Student: The target is an archaeal thioesterase, or one domain of it: MLWMTSLDDFNFKVEIPIAWGDMDAFNHVNNTRFFRYFETARIRYFEKVGFIETMEKHSIGPILANISAKFIKPLFYPDIVTVGTRVTSIEPTQFVMEYIIESHSKGIAAIGESKIVVYDYKSSEITTLPDTVRTRIREIDSI

The starting binder is an antibody Fv, numbered sequentially along each chain: VH: QVQLQESGPGLVKPSETLSLTCTVSGFSIENSQNHWVRQAPGKGLEWLGVILNKVVLGYNTPFTSRLTISVDTSKNQFSLKLSSVTAADTAVYYCARYNKKDNLHWGQGTLVTVSS VL: EIVLTQSPDFQSVTPKEKVTITCRASQSVGKKLHWYQQKPDQSPKLLIKHASTLQSGIPSRFSGSGSGTDFTLTINSLEAEDAATYYCQQTRSSSATFGQGTKLEIK

Predicted structure:
């Protein structure tokens, strides 16, 4: 959980405009779309640290083992959110990521956490995170 | 200038509910992490729980069945209720507020004694 | 439950000496480890956030280091005003536990 942490503590952030179609019949962004916002930030983070390249070249990539959120405030169209994401712990074959979604108009809308397992898609086995990716993660998130 | 002030009864009988309120001035409690921490006389700090807006982010594990933290945004206050107290709950109770600029502010603390 | 164990529990120190306080976590907390100072009859004060980030208004003689399970608070050239009790706190788990404290006194 994100105690003692704010969006300003995240070195990696993306802006995502809320789409009108993200809203549901209750006239706010459906909670499932918050997980899509997390995913967008996570994938762009993986691009930044070279994990997508590792998947393309060596078939070593991520599996999302679990993800959770606490929903703080509803979101509405029109709005823009900034999503911060970072790795908070790294183990040889897995790591934990945190997320904050902050609305430009409403402040903190959600916080989340996920566990990522490193997987070799050729052998269908859990494997170690490549050193190049691990080094870039440590550099971006100062861990 | 930010100020937090704890208020509530200083004496609570065993088995009753300890109830405290933190009044915040200078800043809104919205979009802030609002904490309760306690310290038994002569002992160390013990974190109790934290609320962000109306969502409790967590309670310390031993307290999950007895502790409720809530907010009243209109009064810029957040509150603690600890049920079924014993003498072990005698402590100085602090409220604290953390915002996104790393601005952690503490109340002065209030002693609550649990005694017959 | 993540338990934080500080060392030492107590230390009597001479001004201008370098002081080192350690905090060991029973399981990894990454960098979610914070250091507090508490002087007698005062509320705690945050010194260092996320293992190594010195907070605004805290003297540069304070520094923090570590990651995972082993963390250190260093006071480089102790001042008399640094006599206090120091606590580490982890915020990796929902319990957000504190260490038992380290009391520093001036000789």
């Amino acid at each position: 959980m994100l105690w003692m942490t704010s969006l300003d503590d995240f070195n990696f952030k993306v802006e995502i405009p809320i789409a009108w179609g993200d809203m549901d019949a209750f006239n706010h962004v459906n909670n499932t779309r918050f997980f899509r916002y997390f995913e967008t930030a996570r994938i762009r983070y993986f691009e930044k640290v070279g994990f997508i390249e590792t998947m393309e070249k060596h078939s070593i990539g991520p599996i999302l083992a679990n993800i959770s959120a606490k929903f703080i405030k509803p979101l509405f169209y029109p709005d823009i959110v900034t999503v911060g994401t970072r790795v908070t712990s790294i183990e040889p074959t897995q790591f934990v990521m945190e997320y904050i979604i902050e609305s430009h108009s409403k402040g903190i809308a959600a916080i989340g956490e996920s566990k990522i397992v490193v997987y070799d898609y050729k052998s269908s086995e859990i494997t170690t995170l490549p050193d190049t990716v691990r080094t870039r993660i440590r550099e971006i998130d100062s861990i | 200038q930010v100020q937090l002030q704890e208020s509530g009864p200083g004496l609570v009988k065993p088995s009753e509910t300890l109830s405290l309120t933190c009044t915040v001035s200078g800043f809104s409690i919205e979009n802030s992490q609002n904490h309760w921490v306690r310290q038994a006389p002569g002992k160390g700090l013990e974190w109790l729980g934290v609320i962000l807006n109306k969502v409790v982010l967590g309670y310390n594990t031993p307290f999950t069945s007895r502790l409720t933290i809530s907010v009243d945004t209109s009064k810029n206050q957040f509150s603690l209720k600890l049920s079924s107290v014993t003498a072990a709950d005698t402590a100085v109770y602090y409220c604290a507020r953390y915002n996104k600029k790393d601005n952690l502010h503490w109340g002065q603390g209030t002693l609550v004694t649990v005694s017959s | 439950e993540i338990v934080l164990t500080q060392s030492p529990d107590f230390q009597s120190v001479t001004p201008k000496e370098k002081v080192t306080i350690t905090c060991r976590a029973s399981q990894s907390v990454g960098k979610k480890l914070h250091w507090y100072q508490q002087k007698p009859d005062q509320s705690p004060k945050l010194l260092i956030k996320h293992a190594s980030t010195l907070q605004s208004g805290i003297p540069s003689r304070f520094s923090g280091s570590g990651s995972g399970t082993d963390f250190t608070l260093t006071i480089n050239s102790l001042e008399a005003e640094d006599a206090a009790t120091y606590y580490c706190q982890q915020t990796r788990s929902s319990s957000a536990t504190f260490g038992q404290g380290t009391k520093l006194e001036i000789k």

How does it sit?

Tutor: Nothing here is measured: structures are predicted, and effects are judged by a computed score for the interface. Both antibody chains surround the target's N-terminal loop, especially W3 and M4. Heavy-chain CDR-H2 covers target I72, I108 and I111, and several salt bridges flank these hydrophobic contacts.

Student: What happens in the first trial, heavy-chain L104I with light-chain T91F?

Tutor: It is far inferior by the score. Originally, heavy-chain L104 in CDR-H3 rests against target M4, and light-chain T91 in CDR-L3 against W3. The variant cannot be placed reliably, so crowding from the new shapes is only a guess.

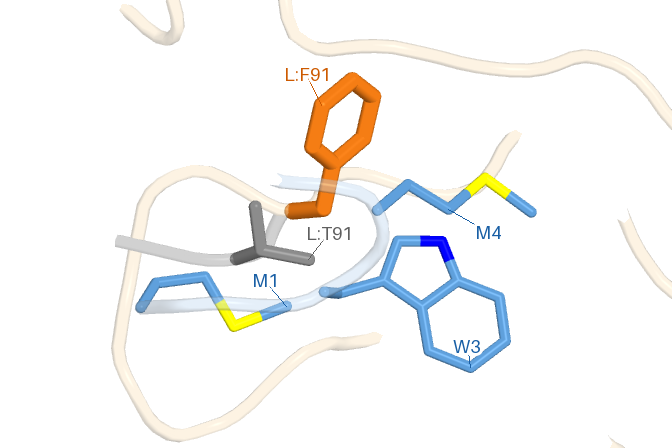
Light-chain T91F, with the old side chain gray, the new one orange, and target M1, W3 and M4 blue. In every panel, a dashed line is a polar contact in that particular model; the text counts only contacts that most of the models share.

Student: And heavy-chain Y98A with light-chain K32H?

Tutor: Predicted affinity is much lower. Heavy-chain Y98 lies against target M4 and T5, while light-chain K32 forms a salt bridge with target E98. Losing the ring or the charge could matter, but no dependable structure emerges.

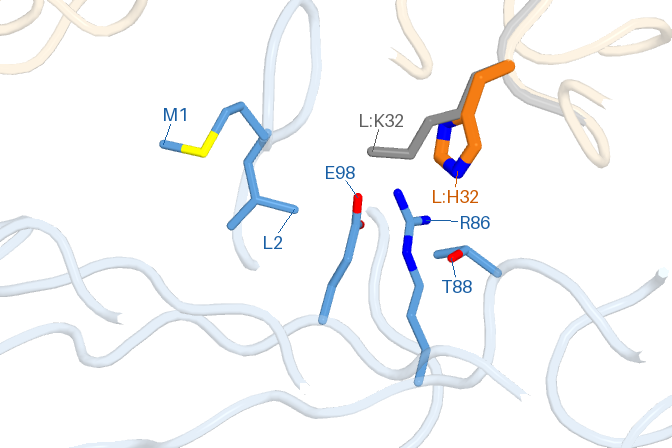
Light-chain K32H laid onto the earlier pose, near target M1, R86, T88 and E98.

Student: What about heavy-chain Q33V?

Tutor: It is predicted to be harmless, without improving the baseline. This CDR-H1 glutamine hydrogen-bonds to the backbone of target L2, M4 and T5, whereas valine merely grazes L2 and W3. Heavy-chain H35 gains contacts with W3, perhaps compensating.

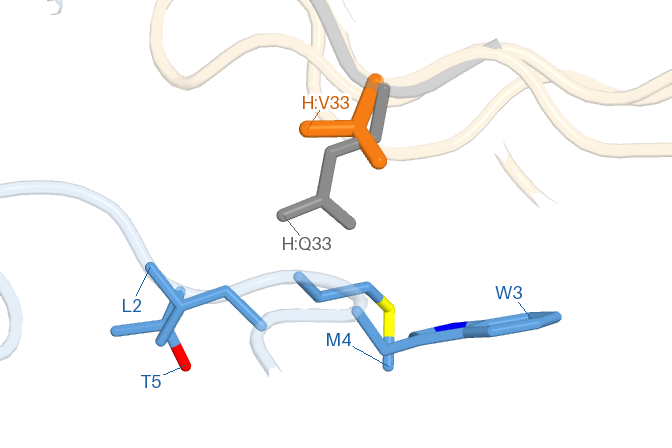
Heavy-chain Q33V beside target L2, W3, M4 and T5.

Student: How does heavy-chain L104W with light-chain S94T fare?

Tutor: The pair is predicted to weaken binding. Tryptophan reaches target W3 as well as M4, but light-chain residue 94 leaves W3, and heavy-chain E30 loses its salt bridge to target K73. The bulkier ring may shift the fit, though neither change is isolated.

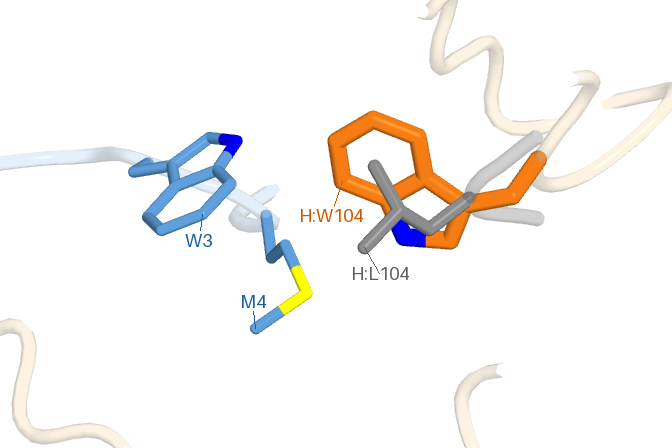
Heavy-chain L104W beside target W3 and M4.

Student: And heavy-chain N31Y/V56W?

Tutor: That is predicted to diminish binding sharply. Heavy-chain N31, in CDR-H1, hydrogen-bonds to the backbone of target I108, while V56 only skims target K70. The rings may not fit, but the variant's placement is too uncertain to tell.

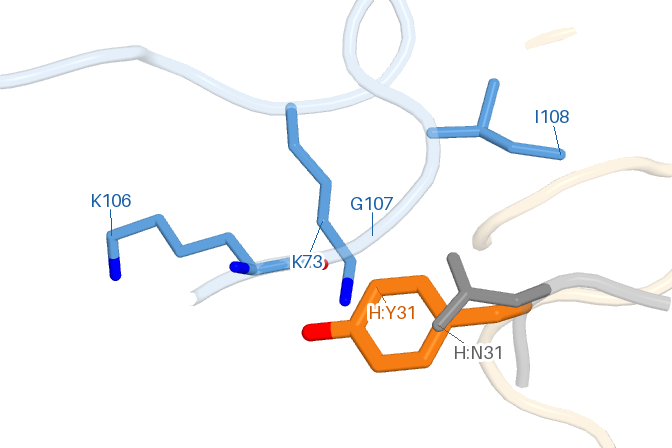
Heavy-chain N31Y laid onto the earlier pose, near target K73, G107 and I108.

Student: What of heavy-chain V55W with light-chain K31T?

Tutor: It is predicted to be very harmful, so the starting design remains the baseline. The valine sits against target I72 and the lysine against target I143. Without a trustworthy pose, it is unclear which replacement matters.

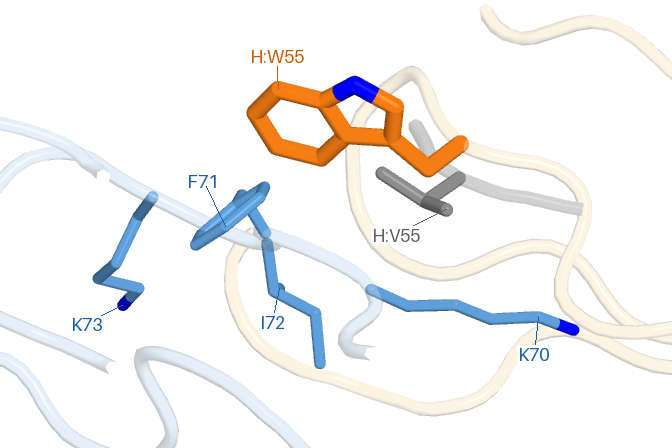
Heavy-chain V55W near target K70, F71, I72 and K73.

Student: What does heavy-chain N31D do?

Tutor: It is predicted to strengthen binding and becomes the baseline. Aspartate trades the hydrogen bond to target I108 for a salt bridge with target K73. Adding negative charge beside a lysine, with almost no added bulk, probably outweighs some lost contacts with target W3 and M4.

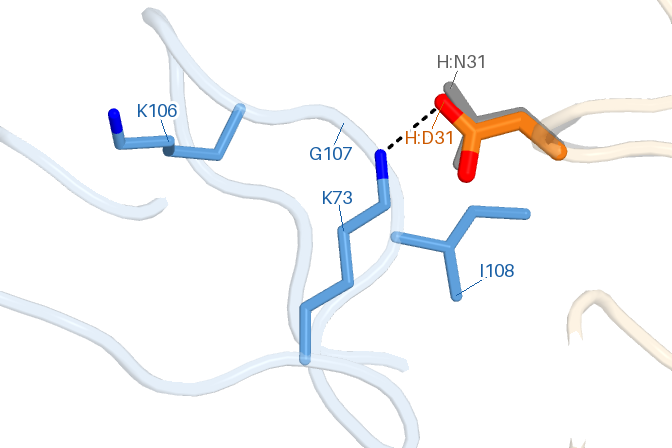
Heavy-chain N31D near target K73, K106 and I108.

Student: From there, heavy-chain D31P/V50I/Y98F?

Tutor: Predicted affinity is lower. Proline gives up the salt bridge to target K73, a plausible but unisolated cause. Heavy-chain residue 50 has no persistent contact before or after, and phenylalanine keeps the ring against target M4.

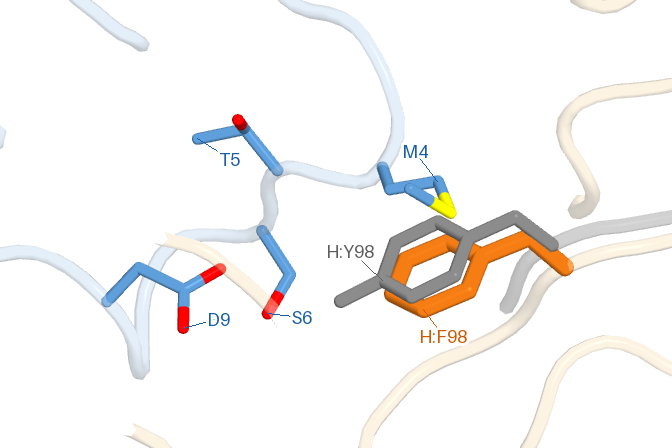
Heavy-chain Y98F near target M4, T5, S6 and D9.

Student: And heavy-chain L57W with light-chain K32Y?

Tutor: By the score, this is far inferior. Tryptophan extends from target I111 to L2, I72 and I108. Tyrosine hydrogen-bonds to target R86 but forfeits the salt bridge to E98, and heavy-chain K100 switches from target E102 to D8. The contacts do not clearly explain so large a drop.

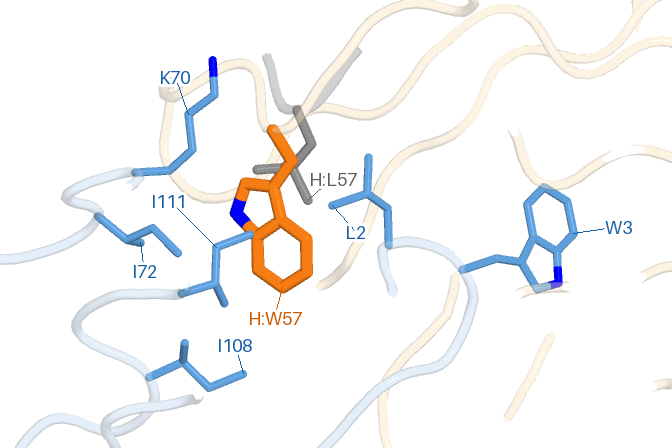
Heavy-chain L57W among target L2, I72, I108 and I111.

Student: How about heavy-chain Q33Y with light-chain K32Y/A96G?

Tutor: Together they are predicted to boost binding, and all three carry forward. Heavy-chain Y33 exchanges backbone hydrogen bonds for packing against target L2. Light-chain Y32, in CDR-L1, lies on target R86 and T88, removing a positive charge beside that arginine. Light-chain G96 hardly meets target W3 and may give it room. No single change can take the credit, particularly as K32Y also appears in the previous trial.

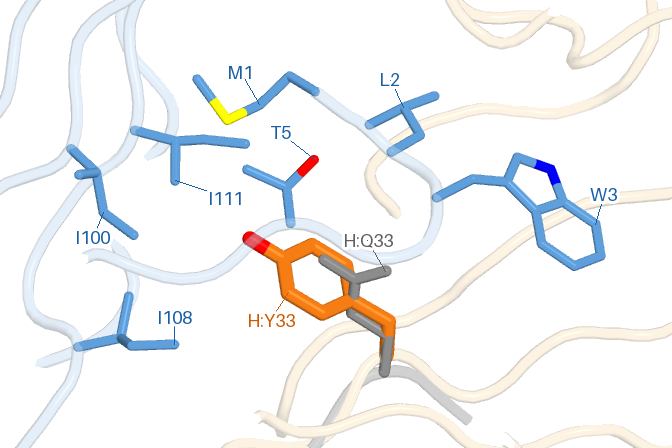
Heavy-chain Q33Y near target L2, W3, T5 and I108.

Student: What comes of light-chain G30N/S95Q?

Tutor: Predicted affinity is about the same, and the baseline stays. Asparagine adds a hydrogen bond to the backbone of target T88 and touches I143, while glutamine loses a faint contact with target W3. The additions bring no evident net benefit.

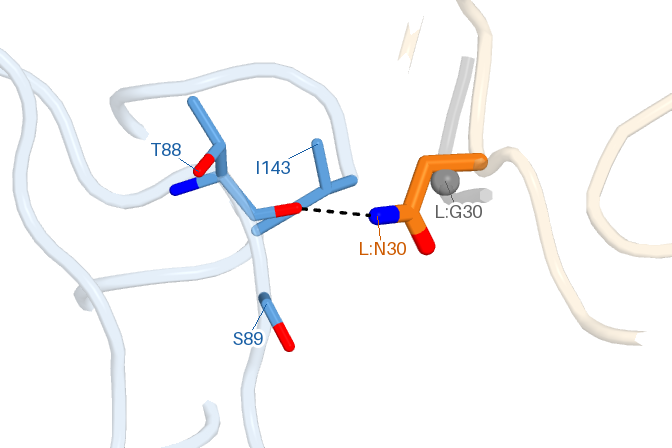
Light-chain G30N near target T88, S89 and I143.

Student: And heavy-chain Y33D/K100F with light-chain G30A?

Tutor: This is predicted to weaken binding greatly. Aspartate restores hydrogen bonds to the backbone of target M4 and T5, but abandons L2 and puts charge in hydrophobic surroundings. Phenylalanine cannot keep the salt bridge to target E102, and alanine just brushes target I143. Either heavy-chain change could be costly.

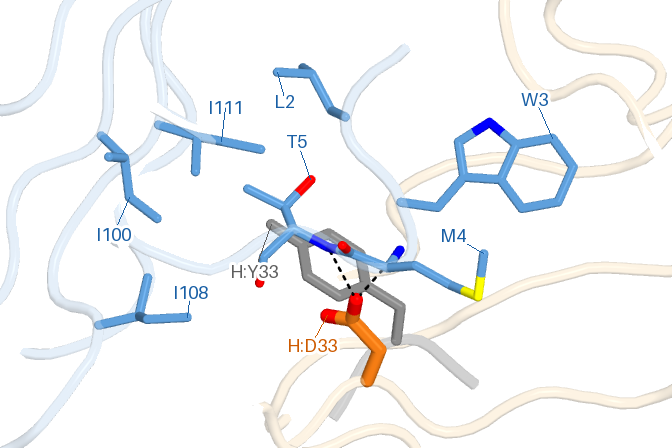
Heavy-chain Y33D near target L2, M4, T5 and I108.

Student: What about heavy-chain Y98H with light-chain K49I?

Tutor: It is inferior by the score. Histidine contacts target W3 and M4, hydrogen-bonding to the M4 backbone, but leaves T5. In the light-chain framework, isoleucine still touches M4 but loses lysine's hydrogen bond to it and the salt bridge to target D9. Those polar losses may contribute.

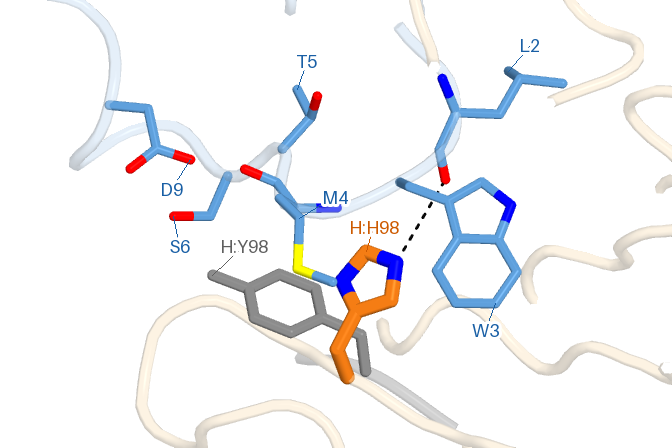
Heavy-chain Y98H near target W3, M4, T5 and D9.

Student: And heavy-chain I29D with light-chain S94R?

Tutor: Predicted affinity is higher, and both join the baseline. Neither new residue holds a lasting contact, and the serine's contact with target L2 disappears. Elsewhere, heavy-chain W106 meets target W3, and heavy-chain D31 settles against target I108, though near the like-charged E102. The benefit may be indirect; the contacts leave its cause open.

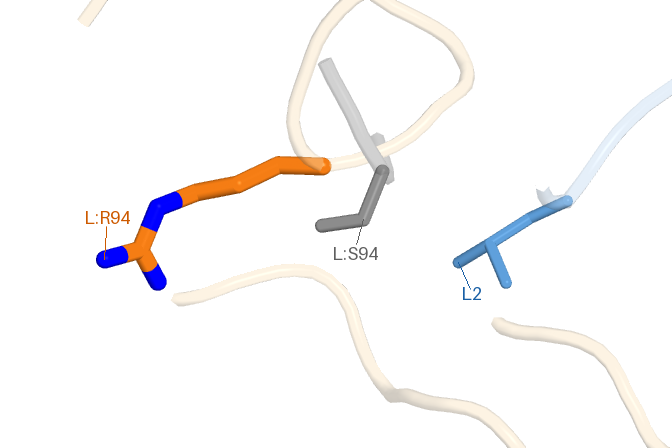
Light-chain S94R with target L2.

Student: How does heavy-chain L52Y fare?

Tutor: It is predicted to be very harmful. Either side chain covers target I72 and I108, but with tyrosine, heavy-chain D31 loses its packing and hydrogen bond with I108. The larger CDR-H2 residue probably displaces the neighbouring loop.

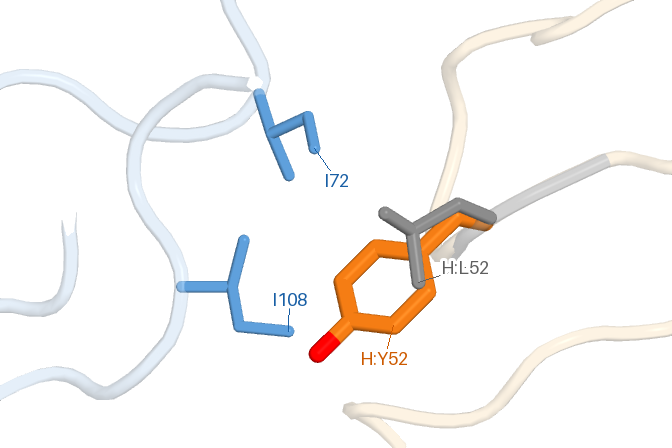
Heavy-chain L52Y beside target I72 and I108.

Student: And heavy-chain D31Y/L57Y?

Tutor: Predicted affinity is far lower. Heavy-chain Y31 touches target K73 without a salt bridge and loses I108. Heavy-chain Y57 scarcely reaches target K70, whereas leucine contacts L2, K70 and I111. Both sites seem to suit smaller residues, though the effects are not separated.

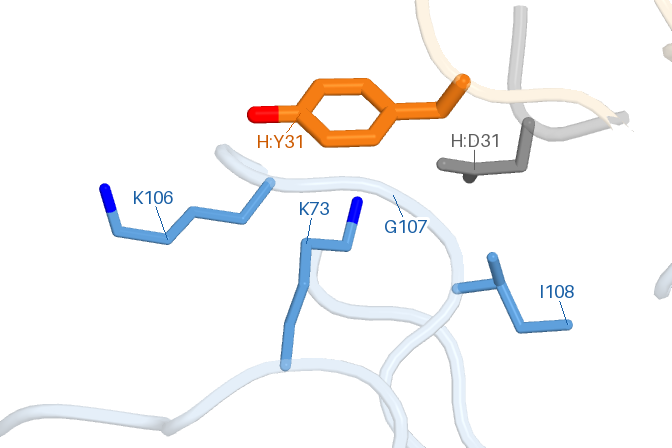
Heavy-chain D31Y near target K73, K106 and I108.

Student: Which design is best overall?

Tutor: The one carrying heavy-chain I29D/N31D/Q33Y and light-chain K32Y/S94R/A96G. It is far superior to the start by the score, with a confidently predicted interface: VH: QVQLQESGPGLVKPSETLSLTCTVSGFSDEDSYNHWVRQAPGKGLEWLGVILNKVVLGYNTPFTSRLTISVDTSKNQFSLKLSSVTAADTAVYYCARYNKKDNLHWGQGTLVTVSS VL: EIVLTQSPDFQSVTPKEKVTITCRASQSVGKYLHWYQQKPDQSPKLLIKHASTLQSGIPSRFSGSGSGTDFTLTINSLEAEDAATYYCQQTRSRSGTFGQGTKLEIK

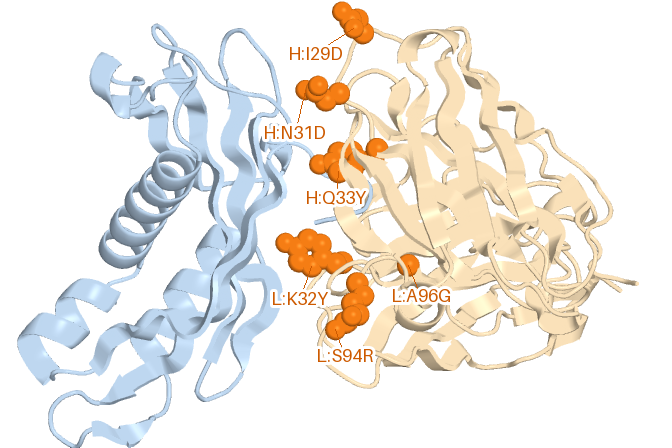
The whole complex, with the target pale blue, the binder pale orange, and side chains that differ from the start as orange spheres.

Student: What does this target want from a binder?

Tutor: The predictions favor a largely hydrophobic cradle for its N-terminus. Heavy-chain W47, V50 and L57 meet target L2; heavy-chain H35, V37 and W106 with light-chain T91 surround W3; and heavy-chain Y98 and L104 with light-chain K49 hold M4. Over target I72, I108 and I111, they favor compact side chains, especially leucine at heavy-chain 52.

The clearest single gain is a small acid at heavy-chain 31, facing target K73. Tyrosines at heavy-chain 33 and light-chain 32 with light-chain G96 are supported only as a group, as is heavy-chain D29 with light-chain R94.

The predictions argue against tyrosine at heavy-chain 52 and, from combined changes, against large rings at heavy-chain 31, 55, 57 and 104, or an acid at heavy-chain 33. They favor preserving the fit of neighbouring loops over simply adding contacts.